A protein surface that mixes charged and nonpolar side chains sets a binder two tasks: cover the greasy patches, and leave no charge buried without a partner. This site on a bacterial corrinoid adenosyltransferase is such a surface, a helix and neighbouring strand where alanines and leucines lie among aspartates, a lysine and arginines.

The target sequence is: MPGLIHIYCGNGKGKTTAATGLAVRAAGAGKKVVFTQFFKDGDSSEISILQTIANIRTVHCKTVRGFWKRMDDLQKAKVSEDYTKFLADVIALARDADLLVLDEIISACNHGTITETVVLDFLRSKPKGLEVVLTGRNPSEELLVLADYVSEMRKIKHPHDCGIAAREGIEF

The starting binder, a nanobody, is: QVQLQESGGGLVQPGGSLRLSCAASGSSISDKVLGWYRQPPGKQREWVATITTFEEAFYADSVKGRFAISRDNAKNTVYLQMNDLKPEDTAVYYCNAQDVFTESWGQGTQVTVSS

A model of the two together, with the target as the first chain:
């Protein structure tokens, strides 16, 4: 059975939550999961729970902290170098996995932190049985063509528009 | 291109230990993910262990708790410590190094665990 490619995209809440839910479902069915995040260092509330699940391996990039667009050229170069190493680690670990989650990798591609061609080449040559989920806003046309599922989370209403800040355990 | 050469294989009794080494030359391993794979007699090559560029180690279930992968970037070498060896660990063991562009394999070293 070929593994399929999922994109969870859009400007609404729920992309990471959906990918996390699929990871838990796959692990519950006895599948091996590699769960990875871009622009995150693994300190969000759900990671501690995922780490207790035997069939889920969480992997995070250890690099310069901060918002990408506020970084100077030297910081950006370091972050890109570290994410290139991280992508190599992820590709290697995916050889023995049933499901790979690449949370926010679409954002990393769009910022130029990761070269999208590398991601496209991986998806074209991935192990036949490997299921892959990519999340992030505004996927490229090339990614959309490769995907088997594309699910868009559209913002209809959001409490931030009314001044409510992010809350631990709910938004992060 | 990195070139890889395994050593440390041999014949060992069940319950014994071996340490495999994989020396790299041609370029540095510091930015590469490193791994060990094995091919048992008459079977396909299977994954054994991976050590990431950030030095986090991952293991196949069949070797977890018995094997330890490590890297010494200064010596350009990756290791596999194999303890409590069993007959089913008998295989040719291969070292692997990769990044997003390239992949290199060693020639392999034979490990035989006989009763």
């Amino acid at each position: 059975m070929p593994g399929l490619i999922h994109i969870y995209c859009g400007n609404g809440k729920g992309k990471t939550t959906a990918a996390t839910g699929l990871a838990v479902r796959a692990a519950g069915a006895g599948k091996k999961v590699v769960f990875t995040q871009f622009f995150k260092d693994g300190d969000s509330s759900e990671i501690s729970i995922l780490q207790t699940i035997a069939n889920i391996r969480t992997v995070h990039c250890k690099t310069v902290r901060g918002f990408w667009k506020r970084m100077d050229d030297l910081q950006k170069a370091k972050v890109s170098e570290d994410y290139t190493k991280f992508l190599a680690d992820v590709i290697a670990l995916a050889r023995d996995a049933d499901l790979l989650v690449l949370d926010e990798i679409i954002s990393a591609c769009n910022h130029g932190t990761i070269t999208e061609t590398v991601v496209l080449d991986f998806l074209r040559s991935k192990p036949k049985g490997l299921e892959v989920v990519l999340t992030g806003r505004n996927p490229s046309e090339e990614l959309l063509v490769l995907a088997d599922y594309v699910s868009e989370m559209r913002k209809i209403k959001h409490p931030h528009d009314c001044g409510i800040a992010a809350r631990e355990g709910i938004e992060f | 291109q990195v070139q890889l050469q395994e050593s440390g294989g041999g014949l060992v009794q069940p319950g014994g230990s071996l340490r495999l080494s994989c020396a790299a030359s041609g370029s540095s391993i510091s930015d590469k993910v490193l791994g060990w794979y094995r091919q048992p007699p008459g079977k396909q090559r299977e994954w054994v262990a991976t050590i990431t560029t950030f030095e986090e180690a991952f293991y196949a279930d069949s070797v977890k708790g018995r094997f330890a992968i490590s890297r010494d970037n200064a010596k350009n070498t990756v290791y596999l410590q194999m303890n409590d060896l069993k007959p089913e660990d008998t295989a040719v063991y291969y070292c692997n190094a990769q990044d997003v562009f390239t992949e290199s394999w060693g020639q392999g070293t034979q490990v035989t665990v006989s009763s």

Numbering runs sequentially along each chain and follows no antibody scheme. All structures and outcomes here are computed, and none is confirmed by experiment.

At the start, all three binding loops touch the target. Val33 in CDR1 lies against target Ala88, Asp89 and Ala92. In CDR2, Thr52 and Thr53 meet target Asp89, with Phe54 and Phe58 packing nearby. CDR3 places Val100 on a nonpolar patch and pairs Glu103 with target Arg95.

The first variant combines D31Y in CDR1 with T53G in CDR2, and predicted binding is greatly reduced. Both original residues touch target Lys85, and Thr53 hydrogen-bonds to target Asp89 through its side chain and backbone. The variant has no reliable bound position. Losing the threonine hydroxyl is a plausible cause, though the bulky tyrosine may contribute.

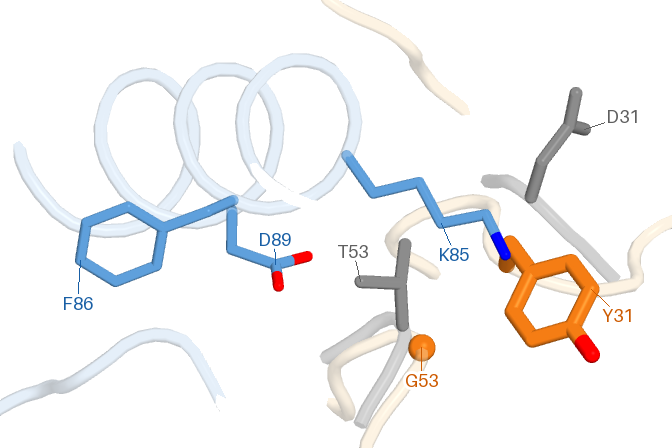
D31Y and T53G are laid onto the earlier pose near target Lys85, Phe86 and Asp89, with old side chains gray, new ones orange and target residues blue. In every panel, a dashed line is a polar contact in that particular model; the discussion ignores those that don't recur across predictions.

With D31N and the CDR2 edit E55G, predicted binding is improved. Asn31 rests on target Lys85 just as the aspartate does, and position 55 has no lasting contact either way. Removing two negative charges may suit the site's acidic residues, but the contacts do not explain the gain or assign it to either edit. Both enter the working design.

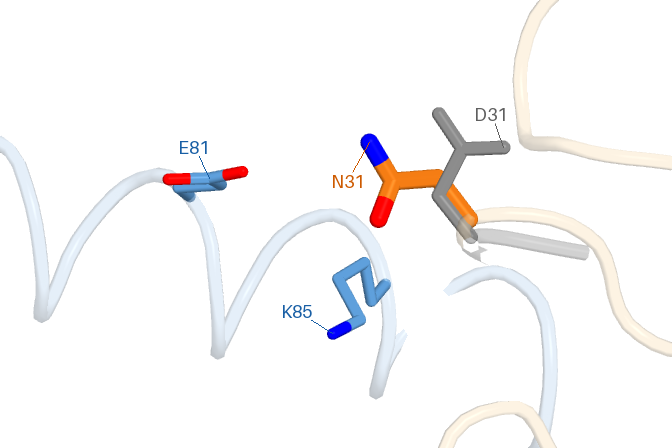
D31N is shown beside target Glu81 and Lys85.

Pairing T53E with F58Y in CDR2 sharply reduces predicted binding. In the working design, Thr53 bonds to target Asp89 while Phe58 leans on target Arg57 and Leu93. The variant finds no convincing placement. Glutamate would face an acid with another acid, a likely penalty, although the tyrosine's effect cannot be separated out.

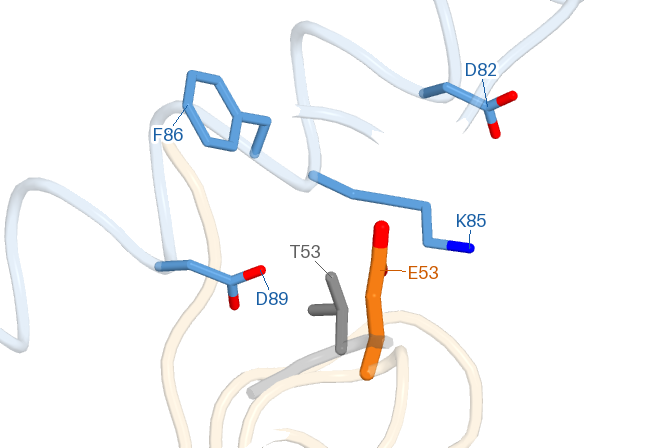
T53E is laid onto the earlier pose among target Asp82, Lys85, Phe86 and Asp89.

Next come T52V in CDR2 and N96R in CDR3, which leave predicted binding much reduced. Val52 keeps threonine's contact with target Asp89, while Arg96 loses asparagine's faint touch on target Arg95. Elsewhere, binder Phe54 trades target Cys61 and Asp82 for Asp89, and binder Glu56 gains a salt bridge to target Arg57. The missing hydroxyl or an added positive charge near Arg95 could be responsible.

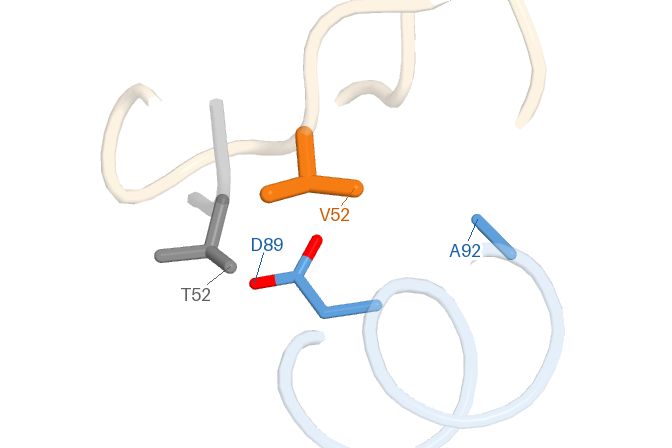
T52V appears with target Asp89 and Ala92.

The single CDR2 edit F54M reduces predicted binding. The phenylalanine ring spans target Cys61, Lys62, Asp82, Lys85 and Phe86, whereas methionine only grazes Asp89. The salt bridge from binder Glu103 to target Arg95 also disappears. A broad, rigid ring probably settles on this surface more readily than a flexible chain.

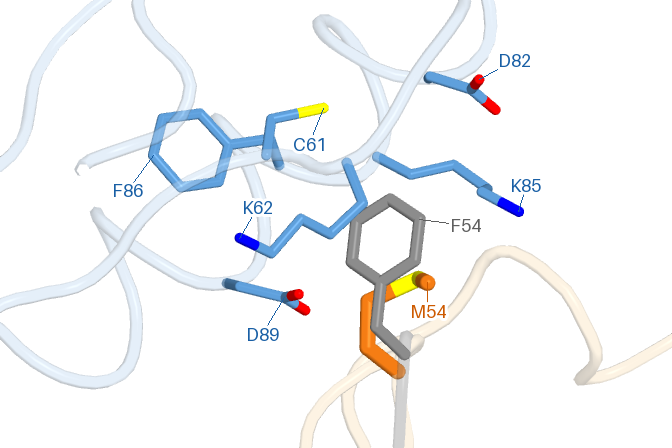
F54M is shown among target Cys61, Lys62, Asp82, Lys85, Phe86 and Asp89.

When S30W in CDR1 joins V100F in CDR3, predicted binding is heavily reduced. Ser30 merely brushes target Lys85, but Val100 nestles among target Thr84, Leu87, Ala88 and Val118. With both enlarged, no dependable pose emerges. The valine's niche may be too small for a ring, though tryptophan could also interfere.

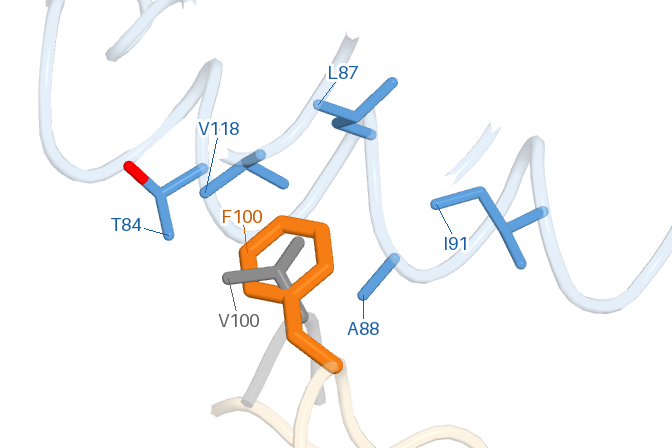
V100F is drawn with target Thr84, Leu87, Ala88, Ile91 and Val118.

K32Y, in CDR1, reduces predicted binding. Neither lysine nor tyrosine holds a contact with the target, but the neighbouring binder residue Asn31 comes off target Lys85. This suggests an indirect effect through the shape of the loop.

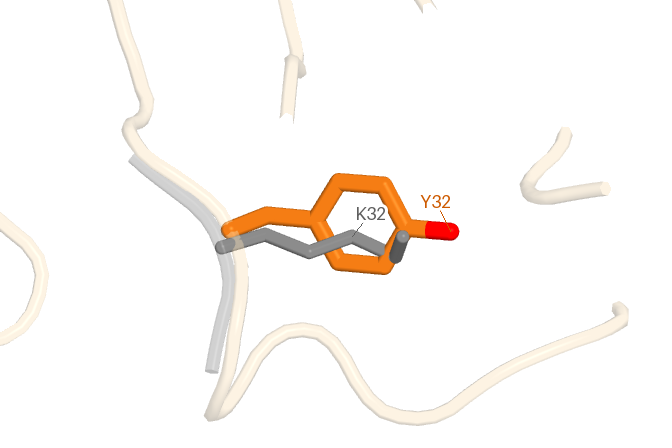
K32Y is shown with no target residue close enough to draw.

Making T52D in CDR2 leaves predicted binding greatly reduced. Thr52 sits against target Asp89, and with aspartate in its place the nanobody cannot be positioned with confidence. The two side chains are similar in size, so repulsion between adjacent carboxylates is a reasonable explanation.

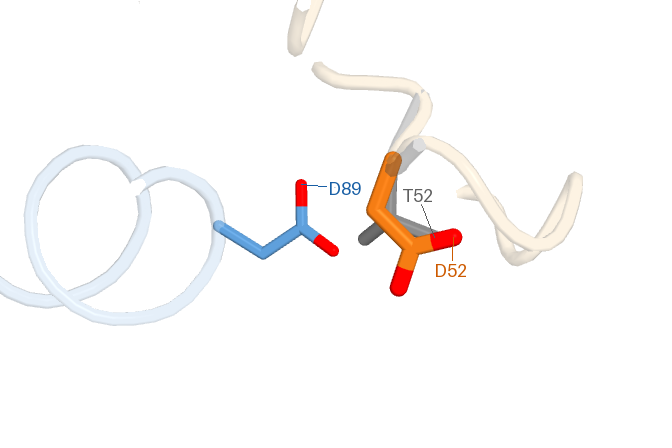
T52D is laid onto the earlier pose beside target Asp89.

With F58L in CDR2, predicted binding is improved. Phenylalanine touches target Arg57 and Leu93, while leucine keeps only Leu93, and the nanobody shifts. Binder Thr52 now also reaches Leu93, framework Trp47 moves from target Asp96 to Arg95, and binder Phe54 leaves target Cys61 and gains Asp89, which binder Val33 releases. The smaller nonpolar side chain may let the whole face seat more comfortably. F58L joins D31N and E55G in the working design.

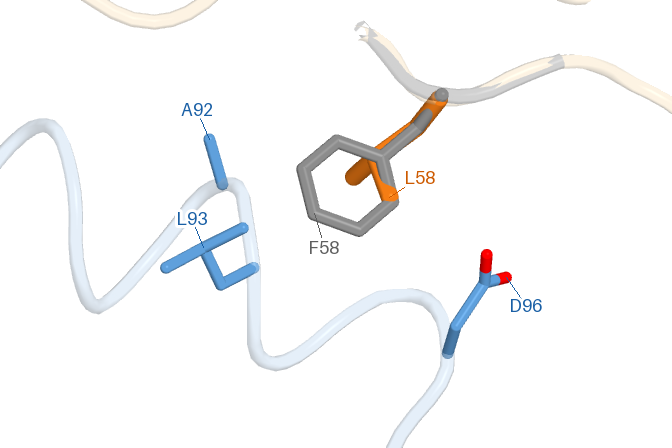
F58L is shown near target Ala92, Leu93 and Asp96, with the old binder laid onto the new pose.

The CDR1 edit V33L sharply reduces predicted binding. Valine covers target Ala88 and Ala92, whereas leucine meets Ala92 and Leu93 with the nanobody in a different orientation. Alanines let a partner approach a helix closely, so even one extra carbon may be enough to upset the fit.

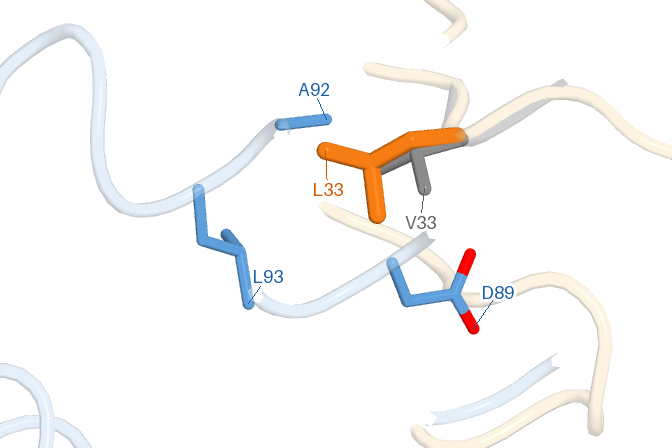
V33L is shown near target Asp89, Ala92 and Leu93, with the old binder laid onto the new pose.

F54M returns alongside Q98A in CDR3, and predicted binding is greatly reduced. Phe54 by now rests on target Val59 and Asp89. In the variant's altered pose, Met54 instead touches target Cys61, Asp82, Lys85 and Phe86. Ala98 skims target Ala92 and Arg95, where the working design's Gln98 has no stable contact. These new contacts do not explain the loss, and either edit could drive the rearrangement.

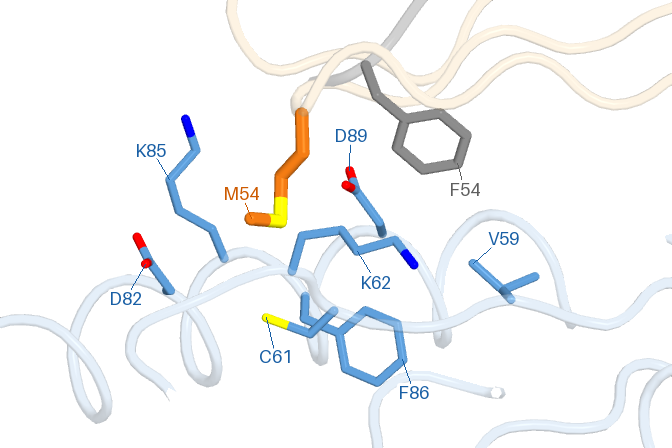
F54M appears with target residues including Val59, Cys61, Asp82, Lys85, Phe86 and Asp89.

Two CDR2 edits, T52H and F54N, together reduce predicted binding by a wide margin. The original pair covers target Val59, Asp89 and Leu93, and the replacements yield no trustworthy pose. Histidine may crowd the helix, while asparagine offers far less nonpolar surface than the ring it replaces.

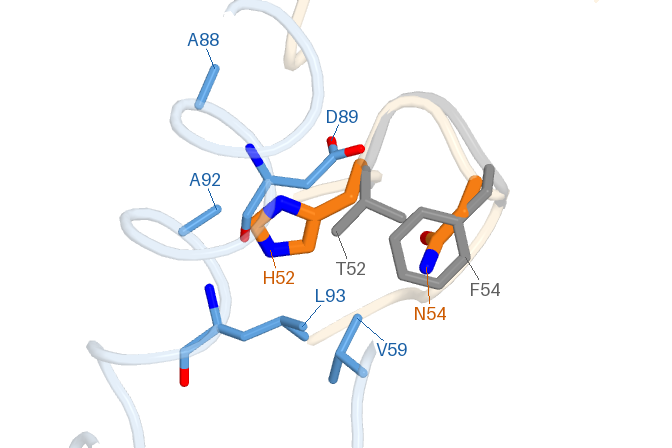
T52H and F54N are laid onto the earlier pose near target Val59, Asp89 and Leu93.

After V33Y in CDR1, predicted binding is far reduced. The valine's contacts with target Ala88 and Ala92 give way to no settled arrangement at all. As with leucine, the side chain is probably too large for this close approach.

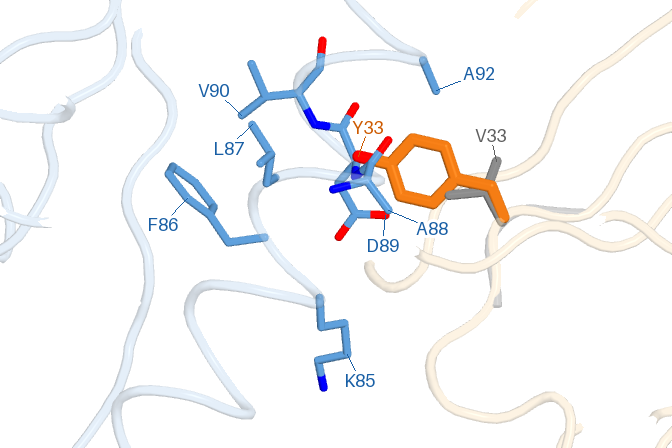
V33Y is laid onto the earlier pose by target residues including Ala88, Asp89 and Ala92.

A variant carrying F54I and L58G in CDR2 shows reduced predicted binding. Isoleucine makes only glancing contact with target Asp89, where phenylalanine covers both it and Val59, and glycine gives up target Leu93. Binder Asp61 also ends up near the like charge of target Asp96. Lost packing at either position, or that repulsion, could account for the result.

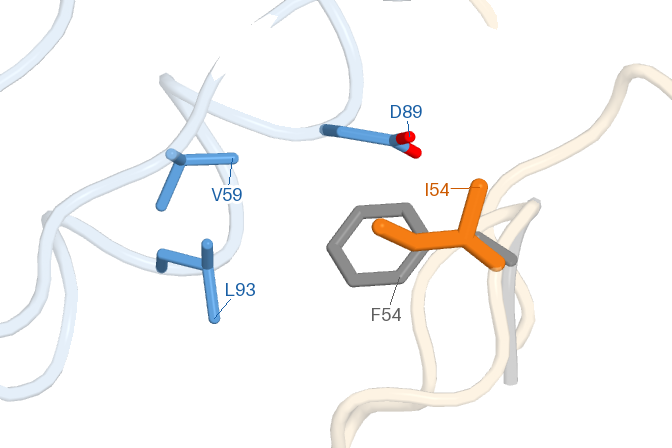
F54I is drawn with target Val59, Asp89 and Leu93.

Combining V33E in CDR1 with T53E in CDR2 strongly reduces predicted binding. Valine's fit on the two target alanines and threonine's bonds to target Asp89 are replaced by no credible pose. Both glutamates would bring length and negative charge close to Asp89, and either may be enough to disrupt the interface.

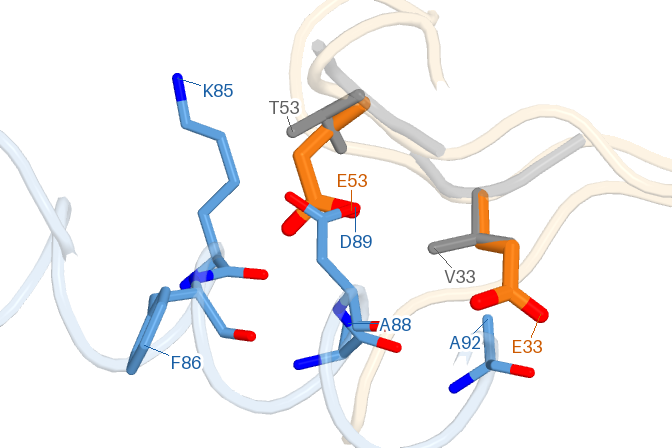
T53E and V33E are laid onto the earlier pose near target Lys85, Ala88, Asp89 and Ala92.

The best design overall carries D31N, E55G and F58L. Its predicted binding is greatly improved over the start, and its interface is modelled with confidence.

Its sequence is: QVQLQESGGGLVQPGGSLRLSCAASGSSISNKVLGWYRQPPGKQREWVATITTFGEALYADSVKGRFAISRDNAKNTVYLQMNDLKPEDTAVYYCNAQDVFTESWGQGTQVTVSS

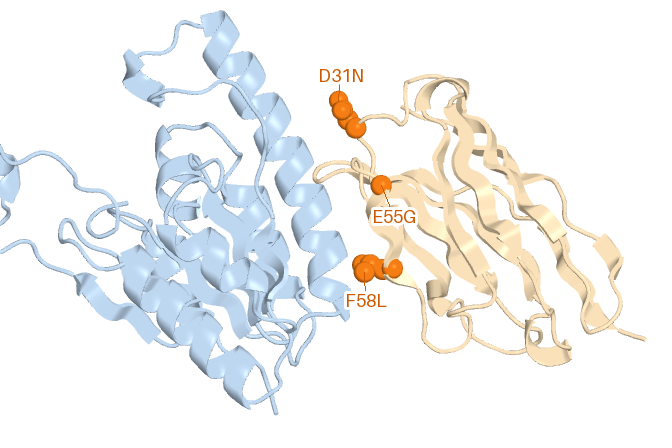
The final complex shows the target in pale blue and the binder in pale orange, with side chains that differ from the start as orange spheres.

The predictions favor a binder that fits closely around target Asp89. Binder Thr53 supplies hydrogen bonds to it, Thr52 packs beside it, and an aromatic ring at 54 covers it along with target Val59. Modest nonpolar side chains suit the surrounding patches: Val33 on target Ala88 and Ala92, Leu58 in preference to phenylalanine on target Leu93, and Val100 on target Leu87, Ala88 and Val118.

The final model adds support from positions no variant tests. Binder Glu56 pairs with target Arg57, framework Tyr37 and Trp47 engage target Arg95, and binder Phe101 lies on target Thr115 and Val118.

The clearest things to avoid in the binder are larger residues at 33, aspartate at 52, methionine at 54 and tyrosine at 32. Replacing Thr53 or enlarging Val100 also looks unfavorable, though those predictions come only from paired edits.